# Mutating a nanobody against a Planctomycetota RteC protein

The nanobody covers a largely helical surface of an RteC protein from Planctomycetota. At its centre, a polar helix end turns into a loop and a hydrophobic patch, flanked by acidic side chains and a segment near the C-terminus. All structures and binding effects described here are computed, and none has been measured.

Target sequence: MTEKIHPIVELLQQDQRFHIEAYQFVREALSYAQEILKMPTAGEEGEHHLTGQQLCEAIRQYCVEQYGFMAKTVLNSWGVHSTSDFGEIVYNLIRIKHMKKSDSDRREDFNDVYDFAGAFEPIFELAGKDED

Starting nanobody: QVQLQESGGGLVQAGGSLRLSCVASGRTLGLYPRVWFRQAPGKERKFVAAIARRITKYAESVKGRFTISRDNAKNTVHLQMNSLKPEDTAVYYCHSYSAVYQKHYWGKGTQVTVSS

The two are predicted to dock like this:
Amino acid sequence: MTEKIHPIVELLQQDQRFHIEAYQFVREALSYAQEILKMPTAGEEGEHHLTGQQLCEAIRQYCVEQYGFMAKTVLNSWGVHSTSDFGEIVYNLIRIKHMKKSDSDRREDFNDVYDFAGAFEPIFELAGKDED
Amino acid sequence: QVQLQESGGGLVQAGGSLRLSCVASGRTLGLYPRVWFRQAPGKERKFVAAIARRITKYAESVKGRFTISRDNAKNTVHLQMNSLKPEDTAVYYCHSYSAVYQKHYWGKGTQVTVSS
Repeated sequence: MTEKIHPIVELLQQDQRFHIEAYQFVREALSYAQEILKMPTAGEEGEHHLTGQQLCEAIRQYCVEQYGFMAKTVLNSWGVHSTSDFGEIVYNLIRIKHMKKSDSDRREDFNDVYDFAGAFEPIFELAGKDED
Repeated sequence: QVQLQESGGGLVQAGGSLRLSCVASGRTLGLYPRVWFRQAPGKERKFVAAIARRITKYAESVKGRFTISRDNAKNTVHLQMNSLKPEDTAVYYCHSYSAVYQKHYWGKGTQVTVSS
């Protein structure tokens, strides 16, 4: 019998930039976008395709929902510092067939969608940032 | 719709302990993180501790003395406060944020007074 290495384990051995939780989180955020946010999909009825920009927005909302003001800190602990990093995660998931790509998808759709400081910190300017 | 209710405050001598609770009621979908803030008279509100999923964070001034925990079955978050100091005297507020509704939820606060 051939070796029984799960694709995600092999991926993490080949690309050590991101913690496994980041991959799981992006997949959760895709489900959140479709099931909770009900984001409109591009293309024909029956296609469940979000643009890279839409997915980045879903990740932002889901991260705030799950982690609140700790959202940026948690993402950083996973090695994620920019929306381009979400793109790298997505394309790794596509490579191992854990996500699907449409012909219109581009890796560059994830570039500079928002800045983490601008996206996460203003929501929580409810108290001084005095303890670090 | 969504309400946060703090309890467990009171008067305690320095070195003592208190356990605060924050119960969420109503629709709690999207109120996953729970955060404790405190505000002393005439001062700005300050972060104390937070819990979200498996992650906790503490203000430096309370690390090692305070512990935040969650009982999901009762939709309750606790703040165990040990080795209390007079400078911990404040109204303690429970907070959460819903990304779906883009709305902040605050409790009414519970007074903690630490006498020397």

Residues are numbered sequentially along each chain, without an antibody numbering scheme. Each mutant is built on and compared with the current lead, initially the starting nanobody.

## 1. Alanine 99 to asparagine

Binder Ala99, in CDR3, rests against target Gln61, Val64 and Glu65, with a backbone hydrogen bond to Glu65. According to the model, the mutation likely has little effect on binding, so it is not kept. Asn99 touches the same residues without that bond, and its amide brings no evident benefit.

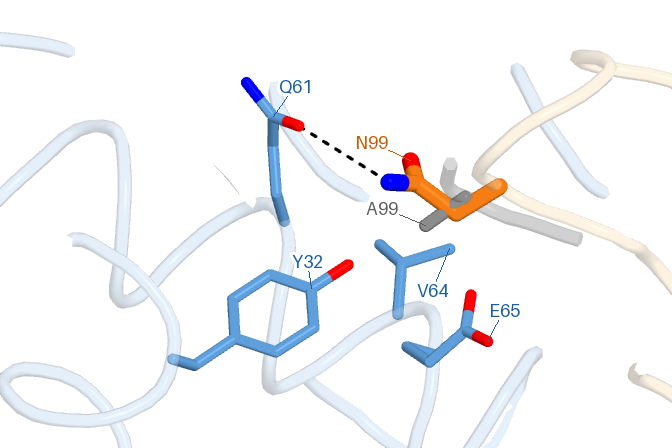
Alanine 99 to asparagine near target Gln61, Val64 and Glu65, with the old side chain gray, the new one orange and target residues blue. Throughout, dashed lines are the polar contacts of just the one model drawn; a bond that most other predictions lack is treated as absent in the text.

## 2. Tyrosine 32 to leucine

The binder's Tyr32, in CDR1, lies against target Gln66. With leucine in place, predicted binding is about the same, and the lead stands. Leu32 touches target Glu65 instead. Elsewhere, binder Glu44 and Arg45 engage target Gly128, and binder Val100 gains a backbone hydrogen bond to Glu65, without net gain. The aromatic ring seems dispensable.

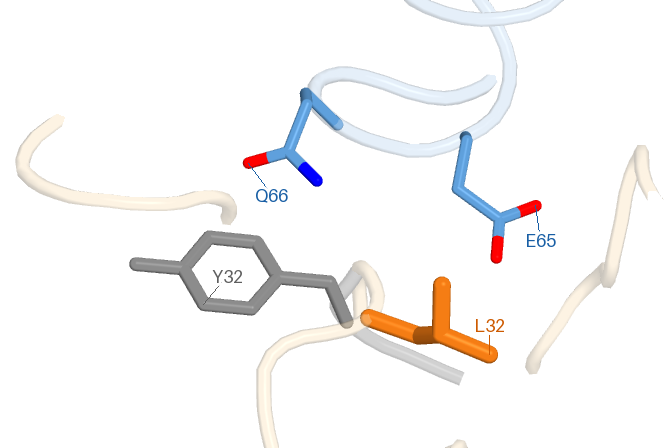
Tyrosine 32 to leucine near target Glu65 and Gln66.

## 3. Arginine 53 to tyrosine

Binder Arg53, in CDR2, forms a salt bridge with target Glu28 and lies along Gln66 and Tyr67, hydrogen bonding to both. In the presence of tyrosine, predicted binding appears greatly diminished, and the mutant is dropped. No reliable complex emerges. A neutral, rigid ring probably cannot replace arginine's charge and hydrogen bonds.

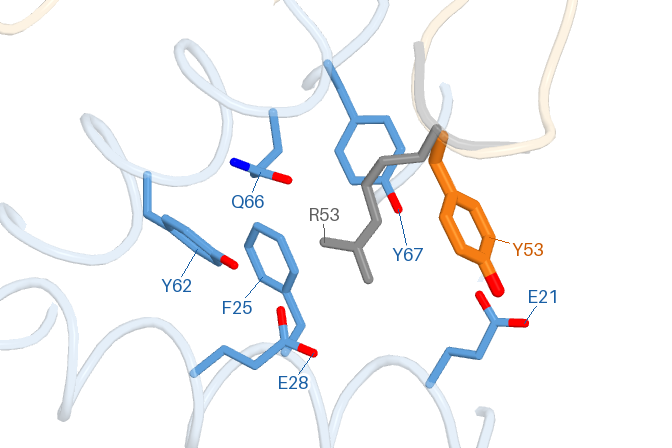
Arginine 53 to tyrosine, overlaid on the earlier pose, near target Glu28, Gln66 and Tyr67.

## 4. Alanine 50 to glycine

Binder Ala50, in CDR2, touches target Phe69 and Met70. With glycine, the binder is predicted to hold far less tightly, so alanine stays. The mutant's placement is uncertain. Removing the methyl group may leave a gap against this hydrophobic patch and loosen the binder's backbone.

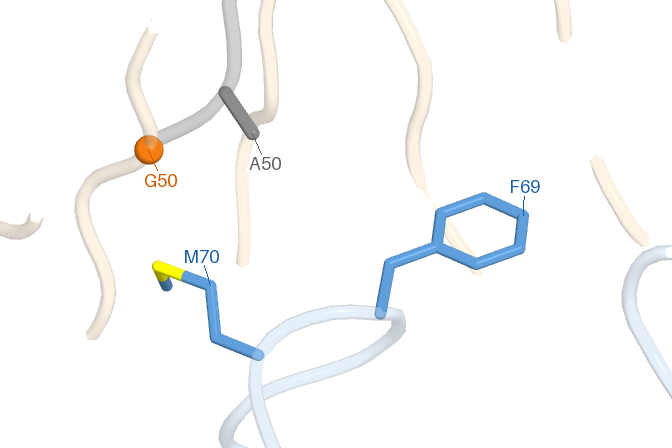
Alanine 50 to glycine near target Phe69 and Met70.

## 5. Alanine 52 to tyrosine

Binder Ala52, also in CDR2, sits against target Tyr67. The model indicates that tyrosine likely reduces binding sharply, and the lead is unchanged. It finds no dependable arrangement of the chains, which suggests that this site cannot accommodate much more than a methyl group.

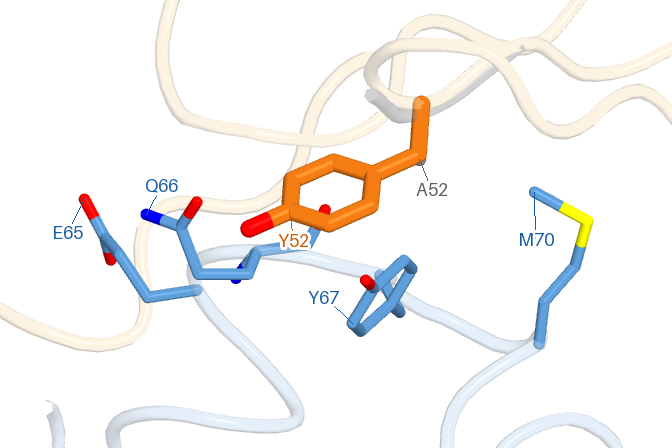
Alanine 52 to tyrosine, overlaid on the earlier pose, near target Gln66, Tyr67 and Met70.

## 6. Lysine 57 to valine

Binder Lys57, in CDR2, contacts target Met70. With valine in place, the binder is expected to bind much worse, so lysine remains. The modelled complex is unreliable. Valine lacks lysine's reach and positive charge, and either could matter.

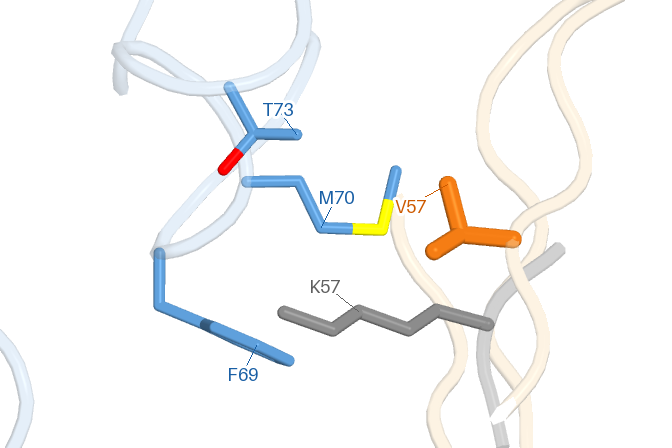
Lysine 57 to valine near target Phe69, Met70 and Thr73.

## 7. Histidine 104 to glycine

Binder His104, in CDR3, hydrogen bonds to the backbone of target Ile123 and leans on Phe124. In the presence of glycine, computed binding appears diminished, and the mutation is discarded. The binder's position becomes doubtful, plausibly because glycine has no side chain to hold this C-terminal loop.

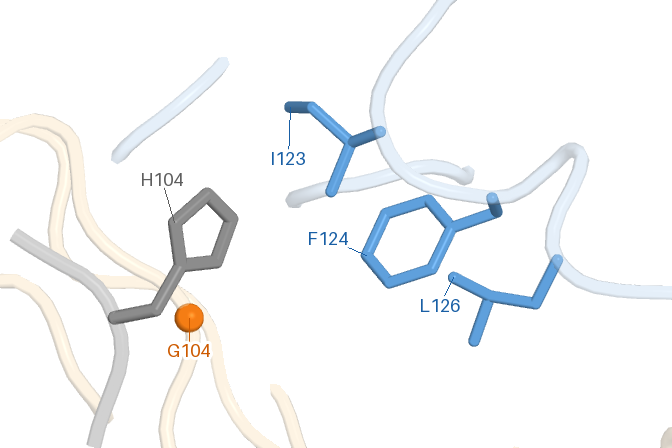
Histidine 104 to glycine near target Ile123, Phe124 and Leu126.

## 8. Alanine 52 to isoleucine

This mutation returns to the binder alanine that meets target Tyr67. With isoleucine, the binder is predicted to bind far less tightly, and the lead stands. No trustworthy pose results. Isoleucine is nonpolar like alanine, so its bulk and shape are the likelier problem, as with tyrosine.

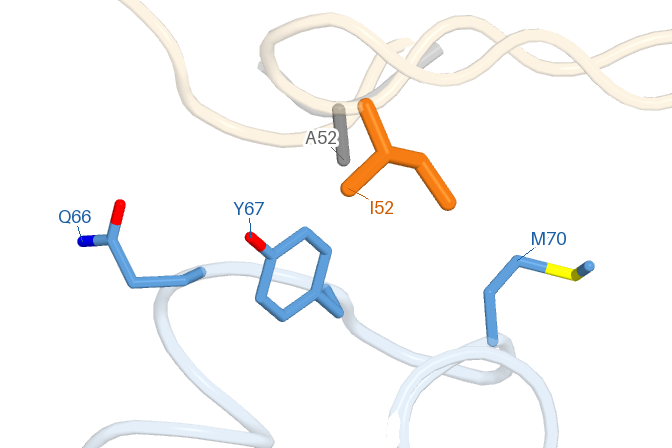
Alanine 52 to isoleucine near target Gln66, Tyr67 and Met70.

## 9. Valine 100 to leucine

Binder Val100, in CDR3, only grazes the target's Tyr32 and Glu65. By the model's account, leucine likely enhances binding, and this mutant becomes the current lead. Leu100 reaches target Ile36 and makes a backbone hydrogen bond to Glu65. The longer side chain probably buries hydrophobic surface that valine cannot reach.

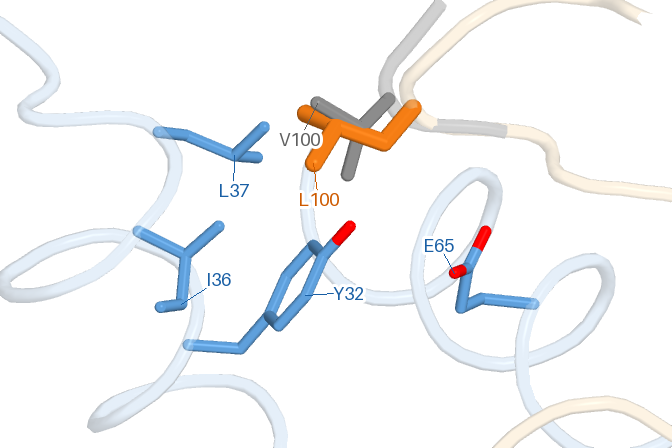
Valine 100 to leucine near target Tyr32, Ile36, Leu37 and Glu65.

## 10. Alanine 52 to proline

In the new lead, binder Ala52 still faces target Tyr67. With proline in place, predicted binding is much worse, so the mutation is not adopted. The chains find no convincing fit. Like the earlier replacements, proline exceeds alanine in size, and its ring may also distort CDR2.

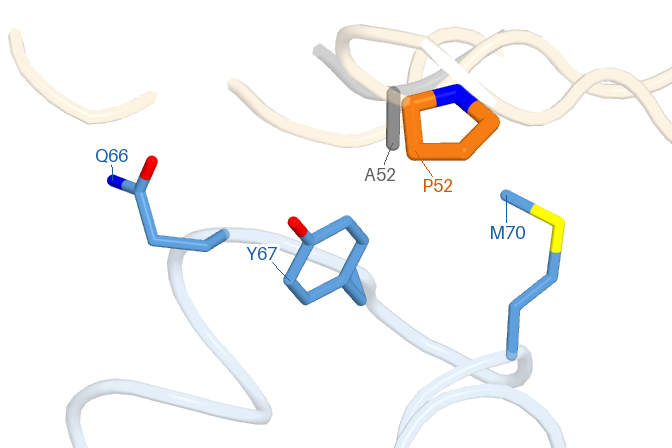
Alanine 52 to proline, overlaid on the earlier pose, near target Gln66, Tyr67 and Met70.

## 11. Proline 33 to glutamate and alanine 99 to asparagine

Binder Pro33, in CDR1, covers target Gln66, Tyr67 and Gly68. Binder Ala99 meets target Gln61, Val64 and Glu65, its backbone bonding to the last. In the presence of both mutations, modelled binding appears greatly diminished, and neither is kept. The complex is poorly defined. Asn99 alone was neutral in the starting design, so suspicion falls on Glu33, which trades a rigid ring for a charge at a close contact. It is not tested alone, however.

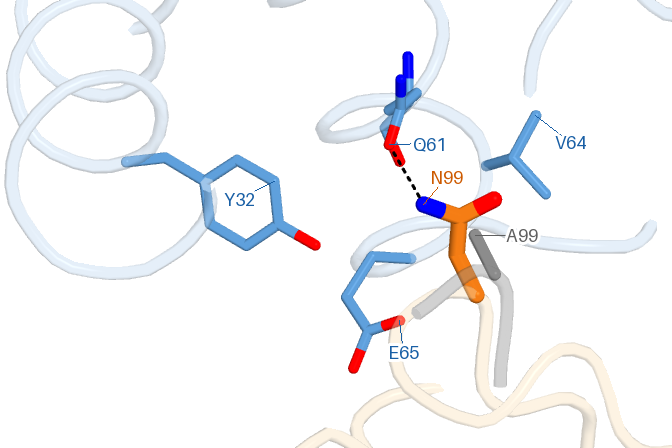
Alanine 99 to asparagine in the double mutant, near target Gln61, Val64 and Glu65.

## 12. Tyrosine 97 to proline

Binder Tyr97, in CDR3, spans target Val64, Ile123 and Phe124. With proline, the binder is expected to bind far less tightly, so tyrosine stays. The model cannot place the mutant with assurance. Proline probably fails to fill this hydrophobic site and may bend the base of CDR3.

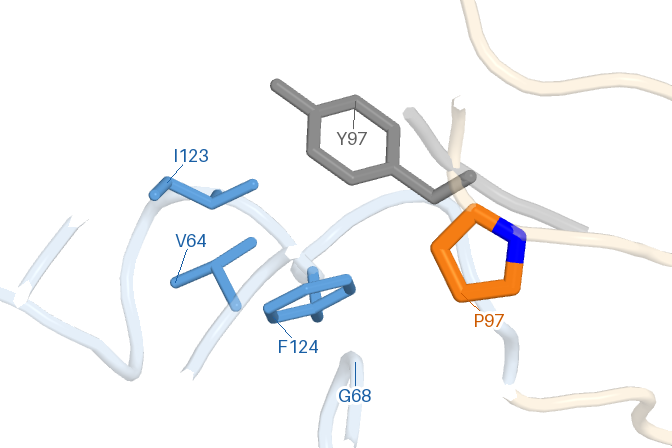
Tyrosine 97 to proline, overlaid on the earlier pose, near target Val64, Ile123 and Phe124.

## 13. Tyrosine 97 to tryptophan

Here a larger aromatic replaces the binder tyrosine that bridges target Val64, Ile123 and Phe124. The model suggests that binding likely falls steeply, and the lead is unchanged. Trp97 keeps Val64 but loses Ile123 and Phe124. Taken with proline, this implies a need for tyrosine's particular size and shape.

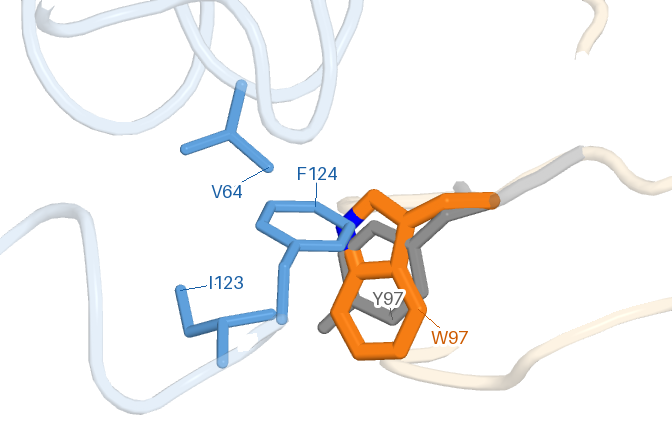
Tyrosine 97 to tryptophan near target Val64, Ile123 and Phe124.

## 14. Glycine 30 to isoleucine

Binder Gly30, in CDR1, makes no consistent target contact in the current lead. With isoleucine in place, the binder is predicted to bind better, and the mutant takes the lead, carrying Leu100 with it. Ile30 merely brushes target Glu65, which hardly explains the gain. Reduced loop flexibility is one possibility.

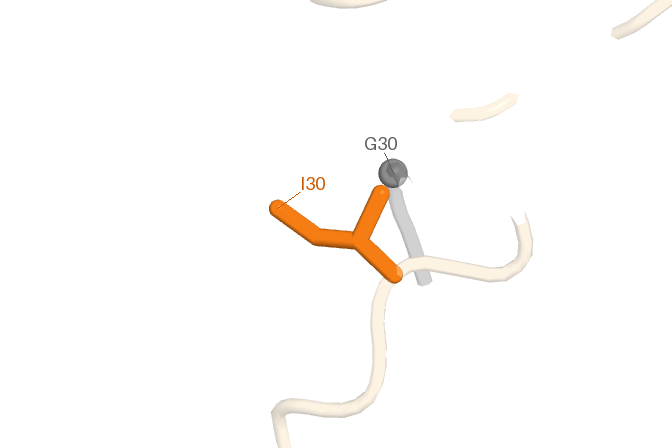
Glycine 30 to isoleucine, with the old binder overlaid on the new pose and no target residue near enough to draw.

## 15. Alanine 99 to asparagine

Binder Ala99 still touches target Gln61, Val64 and Glu65 and bonds to Glu65 through its backbone. In the presence of asparagine, predicted binding appears essentially unaffected, so alanine is retained. Asn99 preserves the Val64 contact and the hydrogen bond but sheds the other packing. Again, the amide seems tolerated without being useful.

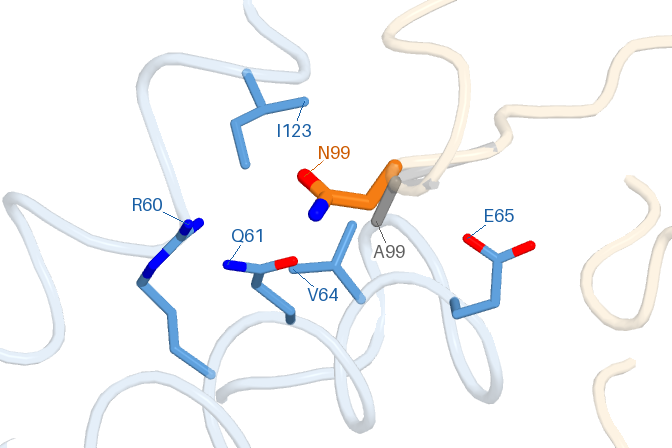
Alanine 99 to asparagine near target Gln61, Val64, Glu65 and Ile123.

## 16. Arginine 53 to lysine

Binder Arg53 pairs with target Glu28, and both contacts and hydrogen bonds to Gln66 and Tyr67. With lysine, the binder is predicted to bind less tightly, and arginine stays. Lys53 still lies along Gln66 and Tyr67 and bonds to Gln66, but the salt bridge and the Tyr67 hydrogen bond disappear. Binder Ile55 also loses touch with Tyr67. Charge alone seems insufficient without arginine's reach and branched hydrogen-bonding group.

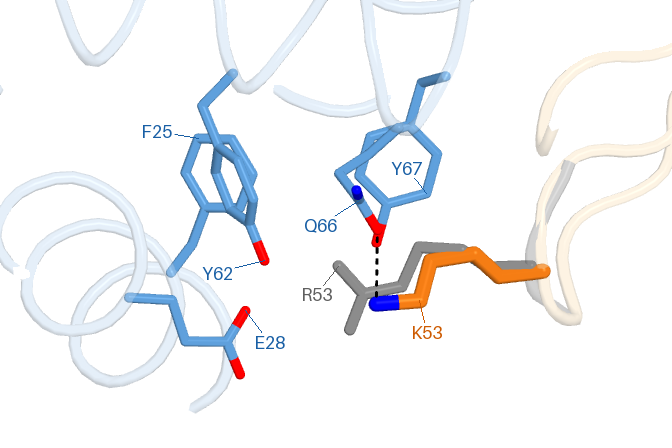
Arginine 53 to lysine near target Glu28, Gln66 and Tyr67.

## 17. Leucine 100 to alanine

Binder Leu100 contacts target Ile36 and forms a backbone hydrogen bond to Glu65. According to the model, alanine likely weakens binding greatly, so leucine is kept. Ala100 retains the bond but no longer reaches Ile36. Together with valine, this points to side-chain reach as leucine's advantage.

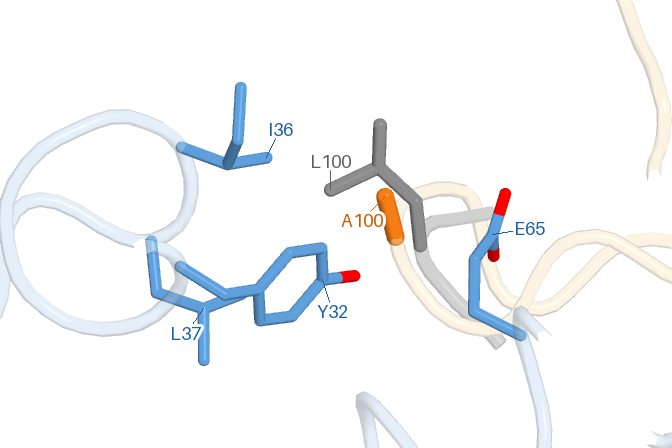
Leucine 100 to alanine near target Tyr32, Ile36, Leu37 and Glu65.

## 18. Tyrosine 32 to valine and isoleucine 55 to valine

The binder's Tyr32 touches target Gln66, while its Ile55, in CDR2, meets target Tyr67 and Val74. With both valines in place, predicted binding improves, and this mutant becomes the lead. Val32 keeps Gln66, and Val55 adds Met70 to Tyr67 and Val74. Smaller side chains may let the loops seat more closely, but neither mutation can be credited separately.

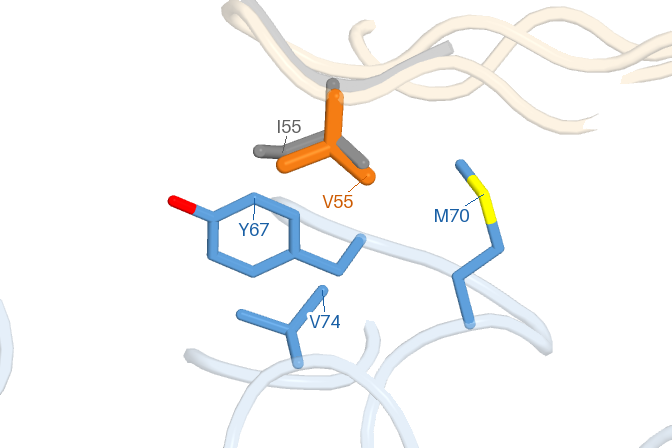
Isoleucine 55 to valine in the double mutant, near target Tyr67, Met70 and Val74.

## The final design

The best design combines glycine 30 to isoleucine, tyrosine 32 to valine, isoleucine 55 to valine and valine 100 to leucine. It is predicted to bind far better than the starting nanobody, with a confidently modelled interface.

Final nanobody: QVQLQESGGGLVQAGGSLRLSCVASGRTLILVPRVWFRQAPGKERKFVAAIARRVTKYAESVKGRFTISRDNAKNTVHLQMNSLKPEDTAVYYCHSYSALYQKHYWGKGTQVTVSS

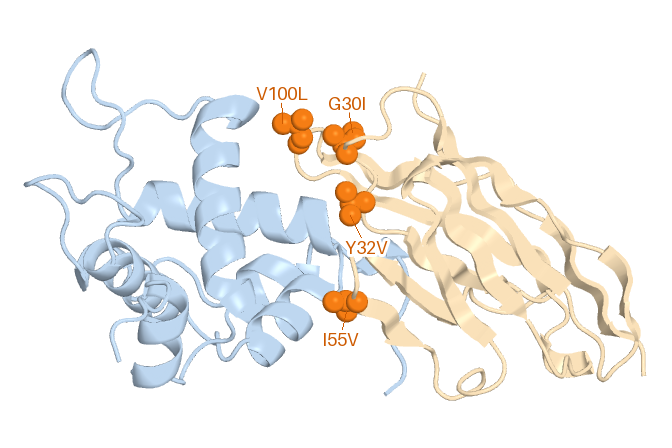
The final complex, with the target pale blue, the binder pale orange and side chains that differ from the start as orange spheres.

## What the target wants from a binder

In CDR2, the predictions favor arginine at binder position 53, linking target Glu28, Gln66 and Tyr67. They favor alanine at 50 and 52, fitted against target Phe69, Met70 and Tyr67. Lysine is preferred to valine at 57, and in the final model it contacts target Phe69 and forms a salt bridge with Asp130.

In CDR3, they favor tyrosine at 97 across target Val64, Ile123 and Phe124, an aliphatic side chain at 100 long enough to reach Ile36, and histidine at 104 bonding to the Ile123 backbone. Position 99 accepts alanine or asparagine.

In CDR1, isoleucine is preferred to glycine at 30, and proline is best retained at 33. Position 32 needs no aromatic ring, and valine there is favored in combination with valine at 55.

The predictions argue against enlarging position 52, placing glycine at 50 or 104, shortening 100, or replacing Arg53 or Tyr97, even with the chemically similar lysine or tryptophan.